Editing an antibody against a Bacillota phosphopantetheine-containing protein

The starting design is an antibody Fv that sits against a mostly helical surface of its target, a phosphopantetheine-containing protein from Bacillota. All structures, and all verdicts on whether an edit raises, lowers or preserves binding, are computed rather than measured.

Target: MDSVKIIRNFINENLITFNEDAAFTDEDDIFKLGFVNSLFAMKLLTFIENEFNIKVENEEMELSNFNSVSNIVGFIDRKIKNN

Starting design: VH: EVQLVQSGAEVKKPGESLKISCKGSGYTFTDYATGWVRQMPGKGLEWMGIIFNDNLGARYSPSFQGQVTISADKSITTAYLQWSSLKASDTAMYYCARIEDNDNADYWGQGTLVTVSS VL: DIVMTQTPLSSPVTLGQPASISCRSSQSLVDDYGLRQLSWLQQRPGQPPRLLIYDVSNRASGVPDRFSGSGAGTDFTLKISRVEAEDVGVYYCMQEFLWPFTFGGGTKVEIK

The two are predicted to dock like this:
């Protein structure tokens, strides 16, 4: 399955606003836009570990790795290649 | 008003299983996470893990990974903490807490005392 | 894991006098987004923990204004401006910045 599509779907399922106008690009920072909350970060980490069978280390738990679709997918791709 | 009500105290023997509960009320259960915290007798607090009440994904602190199971039943707004085989070192007070959207543990259950002795 | 170091371990205080509790983290609790996820909890004798202060300095609902939090980076402080009998208990700092969340070792406040 396409990682970009999986991550887009997950973000859309966790938007904190019920609003069809909550559009974002793959490069948009979803935390700065206020589309997701701080709890979402930990939920995302749990989801990507399970979905992609990877381990996110404590040293890698920075919002800059996970603040956009592009950054999340880039992180996943790096972890898969290095494993 | 927000309440977390835990199941009652337990006295068990080593090797027995146990499942304790934490029922949330007064809030939309699936909007929050539920965490479990251990307090050993005379000691401080330690996070055991959390569960996201909507998708039931659980995250464990490393020292508790594989030692307990955290689960929830959305239909009765209840989170659980479970051991398959208790040890004497599991004797402690166990608290549940609601984790709100900025990661704060804003409401706490009354605690469940678990005593494990041979 | 982020280590949280609290001092003092015990703080005997005369009624009506101030108390000050220090908490130091092993790494900064501030990121590029300005998140400051440091809380203080109160545990009265025989009771569950209670949230006092969140995000370093914000009082939780129902918490008297004699409680205040401050700090930045790695150094955080809880102050009680005038200790009352009901303030007896153990106080914990807690970081919610990185998983696993971790607590300080606790500071016992008692009336001398």

Binder residues are marked HC (heavy chain) or LC (light chain) and numbered sequentially along each chain, not by an antibody scheme. Unmarked residues are the target's.

HC I50, HC F52, LC W99 and LC F101 gather around target M42. HC D54 and HC R59 form salt bridges with K43 and E49, respectively. The third HC loop meets N37, S38 and L39, while LC Y33 reaches D29, K32, L63 and N67. Each mutant is made from, and compared with, the best design so far, called the parent.

1. Does HC D54S damage the interface? Result: Yes, predicted binding suffers badly. The aspartate, in the second HC loop, pairs with the positive charge of K43. Serine is shorter and neutral, so losing that salt bridge is the likely cause, though the mutant cannot be placed reliably on the target.

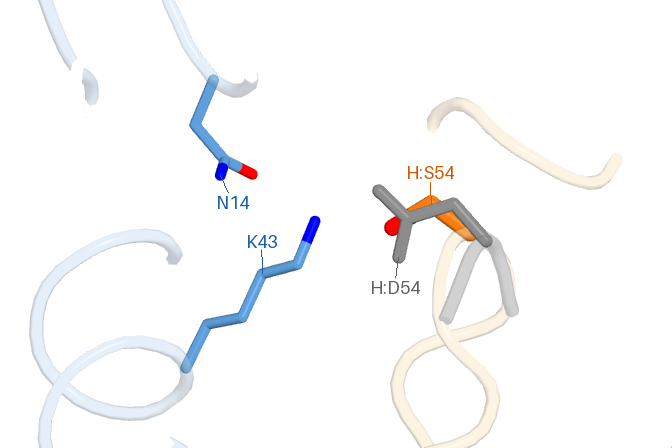
HC D54S overlaid on the parent's pose, with the old side chain gray, the new one orange, and target N14 and K43 blue. These views use one predicted model apiece and draw its polar contacts as dashes; only those that persist from model to model count as bonds in the text.

2. Is binding preserved in the HC D103L mutant? Result: Preserved and improved, by prediction. In the third HC loop, a hydrogen bond to S38 gives way to leucine packing against S38, L39 and M42, although HC A33 loses touch with L39. This largely nonpolar patch seems to suit a hydrocarbon side chain better than a charge. The mutant becomes the parent.

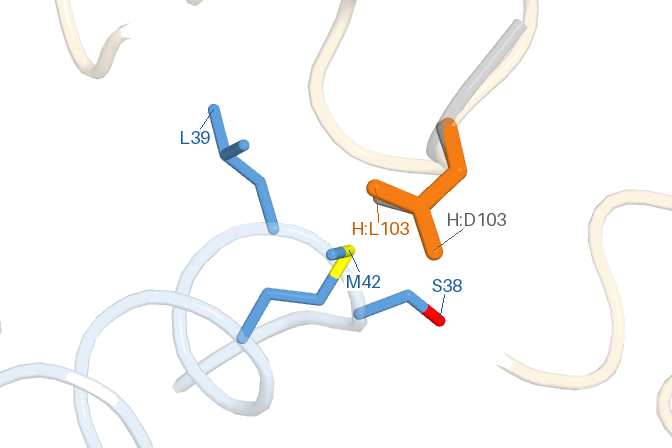
HC D103L beside target S38, L39 and M42.

3. How does HC L103I fare against the parent? Result: It is predicted to fare worse. Isoleucine reaches the same target residues, but nearby HC D101 loses its backbone hydrogen bond with S38. Branching closer to the main chain may shift the loop. Leucine stays.

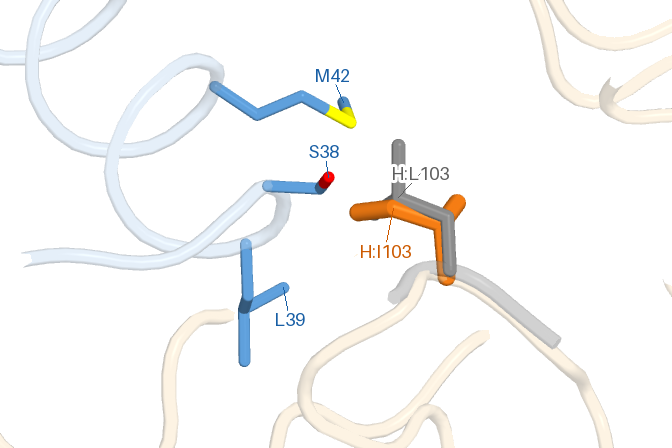
HC L103I beside target S38, L39 and M42.

4. Is HC F52R/LC F101Y a favourable change? Result: No, it is computed to be highly unfavourable. In the parent, HC F52 lies against L39, M42, K43 and T46, and LC F101 touches M42. The mutant has no dependable placement. Adding charge and polarity around M42 may be the trouble, but this pair does not separate the edits.

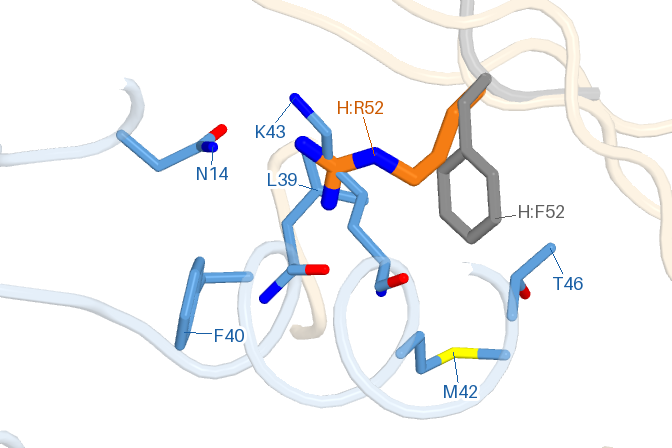
HC F52R overlaid on the parent's pose, with target N14, L39, F40, M42, K43 and T46.

5. Does HC D101L harm the interface? Result: Yes, binding is expected to suffer. Both residues touch N37 and form backbone hydrogen bonds with S38 and L39, so the contacts do not explain the decline.

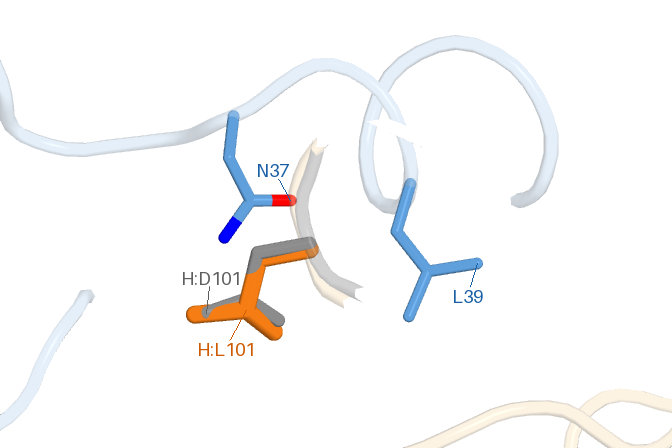
HC D101L near target N37 and L39.

6. Does binding survive in HC F52W/HC D54Q/LC L98T? Result: No, predicted binding is greatly reduced. No trustworthy pose emerges. Tryptophan enlarges the ring beside M42, glutamine removes the charge facing K43, and threonine shortens the side chain resting on M61. Any of these could contribute.

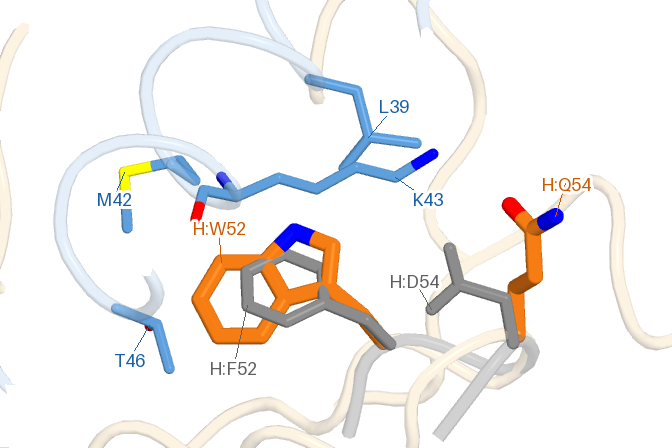
HC F52W/HC D54Q with target L39, M42, K43 and T46.

7. How does HC D31P/HC D101G/LC Q37F compare with the parent? Result: It fares better in the prediction. HC P31, like the aspartate before it, only grazes L39. HC G101 gives up packing against N37 but keeps the backbone bonds to S38 and L39, which need no side chain. LC F37 lies against S38 where glutamine made a hydrogen bond. Elsewhere, HC A33 regains L39 and LC Y33 loses its bond to N67. No single edit can be credited, and all three carry forward.

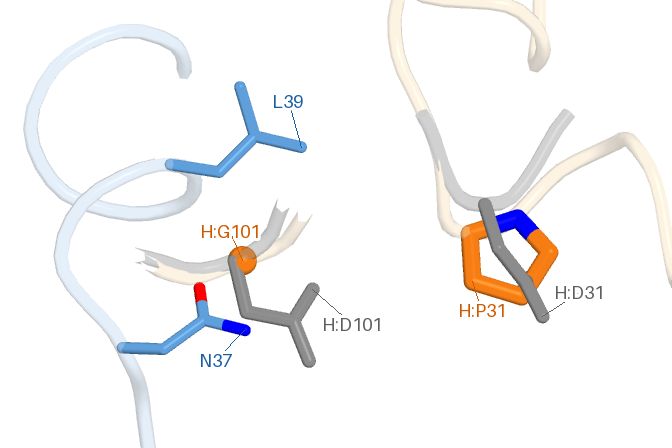
HC D101G/HC D31P near target N37 and L39.

8. Would HC I50R/HC F52Y/HC G101Y favour binding? Result: No, it is predicted to be very unfavourable. The parent's isoleucine and phenylalanine both touch M42, and its glycine bonds to the backbone of S38 and L39. Larger, more polar replacements may crowd this area, but the mutant's pose is too uncertain to tell.

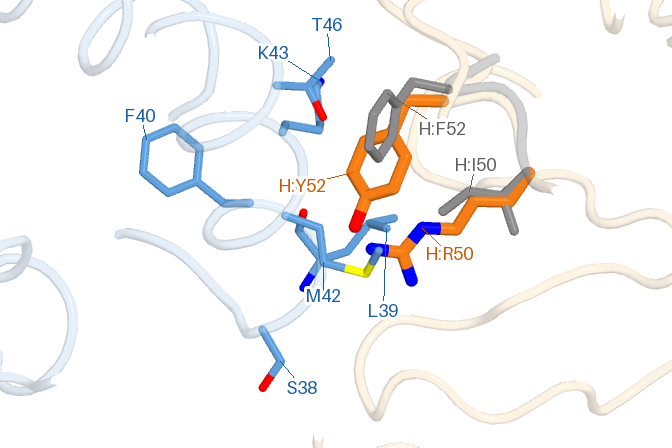
HC F52Y/HC I50R overlaid on the parent's pose, with target S38, L39, F40, M42, K43 and T46.

9. Does HC F52Q/LC Y33M damage the interface? Result: Yes, modelled binding suffers severely. HC Q52 keeps L39 and K43 but loses M42 and T46. LC M33 keeps F31 and K32 but loses L63 and the hydrogen bond to D29. HC L56 also comes away from F10, K43 and F47. Both aromatic rings plausibly cover surface that these flexible side chains cannot.

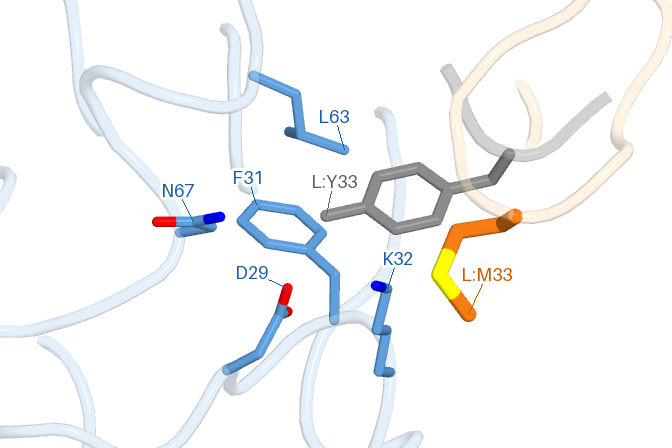
LC Y33M with target D29, F31, K32, L63 and N67.

10. Is binding preserved with HC F52R alone? Result: No, it is computed to fall sharply, and no reliable pose is found. The edit is therefore damaging even without LC F101Y. Arginine probably makes a poor substitute for a ring lying on nonpolar L39 and M42, beside positively charged K43.

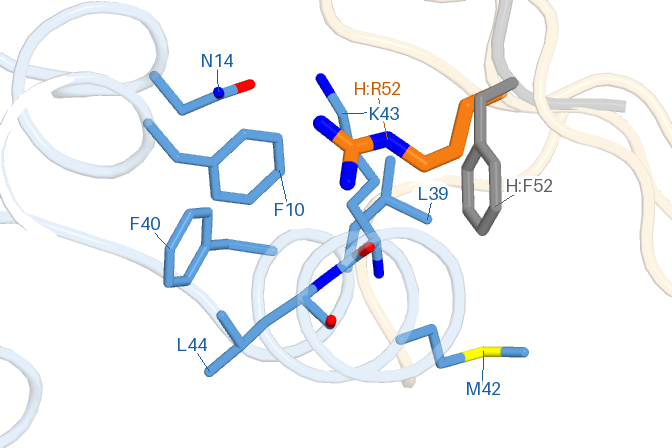
HC F52R overlaid on the parent's pose, with target F10, N14, L39, F40, M42, K43 and L44.

11. How does HC I50P/LC L98I/LC F101Y fare? Result: It is expected to fare worse than the parent. HC P50 and LC Y101 still meet M42, and LC I98 still meets N58 and M61. HC R59 gains contact with M42, but HC L56 loses F10, K43 and F47. Proline might reshape the second HC loop, though its effect is not isolated.

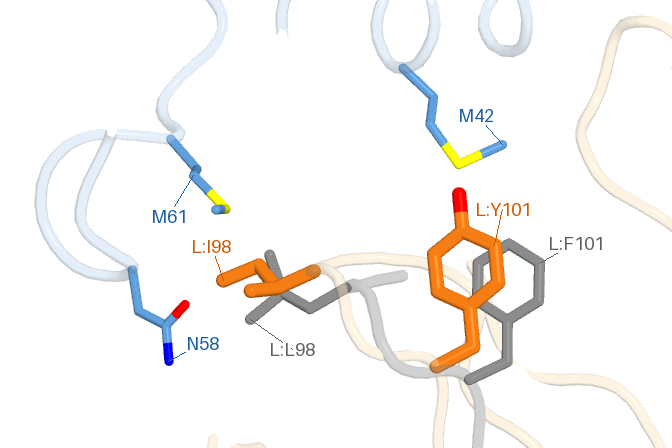
LC L98I/LC F101Y with target M42, N58 and M61.

12. Is HC E100D/LC D32I a favourable change? Result: Yes, it is predicted to be favourable. HC position 100 only brushes L39 with either residue. In the first LC loop, aspartate touches just L63, whereas isoleucine spans E62, L63 and S64. LC D31 now reaches L63, and LC Y33 recovers its bond to N67. Broader packing and less negative charge near E62 may explain the gain, although neither edit is tried alone. Both pass into the new parent.

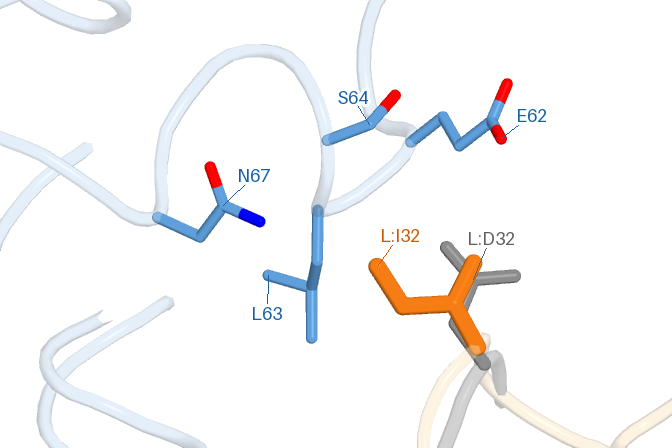
LC D32I with target E62, L63, S64 and N67.

13. Does HC A33I/HC G101F/LC F37S hurt the interface? Result: Yes, predicted binding drops steeply. HC I33 still touches L39 and HC F101 keeps the backbone bonds, but LC S37 has no lasting contact to replace the ring on S38. HC F52 loses L39 and HC L56 loses F10, while HC R59 gains M42. Added bulk near L39 and lost packing at S38 may both matter.

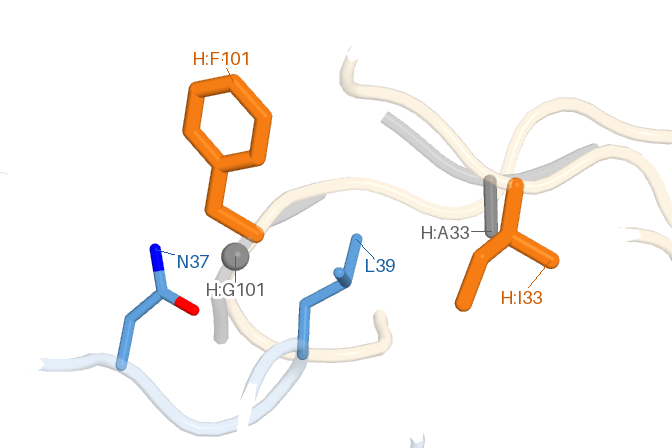
HC G101F/HC A33I near target N37 and L39.

14. Is binding maintained in HC F52V/HC L56Q/HC G101L? Result: No, it is modelled as much weaker. Valine retains only K43 from the ring's contacts, and glutamine merely skims the target where leucine rests on F10, K43 and F47. HC L101 keeps the backbone bonds and adds N37, but HC L103 loses M42. Thinner hydrophobic packing is a plausible cause.

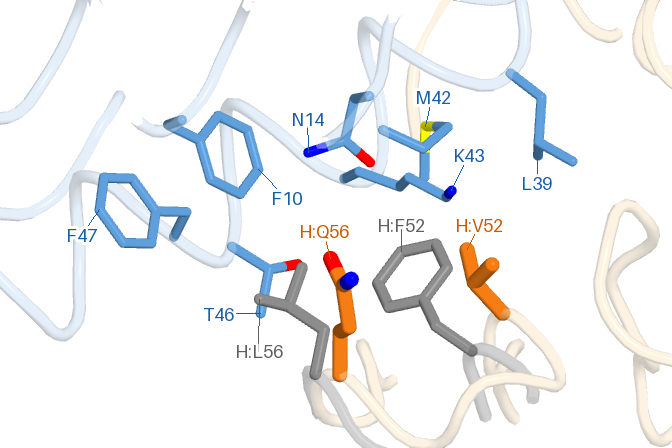
HC L56Q/HC F52V with target F10, N14, L39, M42, K43, T46 and F47.

15. How does LC Y33W fare against the parent? Result: It is computed to fare worse. Tryptophan keeps F31 and L63 but loses the packing against D29 and K32 and the hydrogen bonds to D29 and N67. LC D31 also loses L63, and LC I32 loses S64. The site appears to suit tyrosine's size and hydroxyl group.

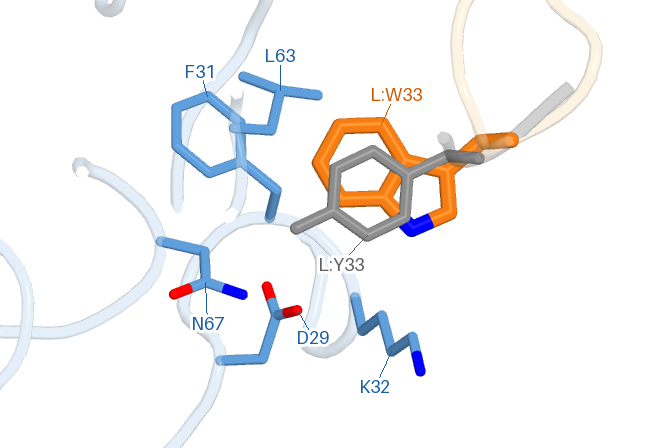
LC Y33W with target D29, F31, K32, L63 and N67.

16. Would HC D100Y/HC L103K favour binding? Result: No, the prediction is strongly unfavourable. HC Y100 gains a hydrogen bond to N37 involving the backbone, where aspartate hardly reaches the target. Lysine, however, keeps none of leucine's packing against S38, L39 and M42. HC G101 also trades its backbone pairing with S38 and L39 for a different bond to S38. A charge probably suits this patch poorly, as aspartate suggests in mutant 2, though the tyrosine may contribute.

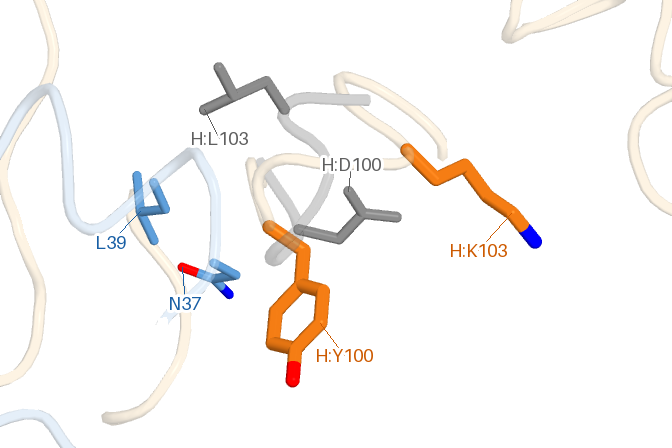
HC L103K/HC D100Y near target N37 and L39, with the parent overlaid on the mutant's pose.

The best design overall is mutant 12, which is predicted to bind far better than the start and has a confidently modelled interface. It carries HC D31P/E100D/D101G/D103L and LC D32I/Q37F.

Final design: VH: EVQLVQSGAEVKKPGESLKISCKGSGYTFTPYATGWVRQMPGKGLEWMGIIFNDNLGARYSPSFQGQVTISADKSITTAYLQWSSLKASDTAMYYCARIDGNLNADYWGQGTLVTVSS VL: DIVMTQTPLSSPVTLGQPASISCRSSQSLVDIYGLRFLSWLQQRPGQPPRLLIYDVSNRASGVPDRFSGSGAGTDFTLKISRVEAEDVGVYYCMQEFLWPFTFGGGTKVEIK

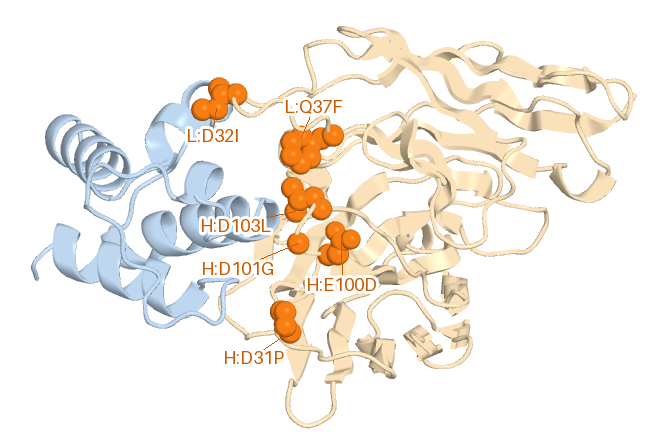
The final complex, with the target pale blue, the binder pale orange and the side chains that differ from the start as orange spheres.

What does this target want from a binder? The predictions favour nonpolar cover over L39 and M42, with phenylalanine at HC 52 and leucine at HC 103, supported by HC A33, HC I50, LC W99 and LC F101. Alongside, they favour an acid at HC 54 facing K43. The best design also keeps HC L56 against F10 and F47, and HC R59 paired with E49.

HC 101 bonds to S38 and L39 through its backbone, and glycine is enough there. On the light chain, the predictions favour tyrosine at LC 33 for D29 and N67. Hydrophobic residues at LC 32 and LC 37 also appear useful, though that evidence comes only from combined edits.

The predictions argue against charge at HC 52 or HC 103, neutralising HC D54, and bulky residues at HC 101. Even similar side chains, such as isoleucine at HC 103 or tryptophan at LC 33, cost hydrogen bonds and lower predicted binding.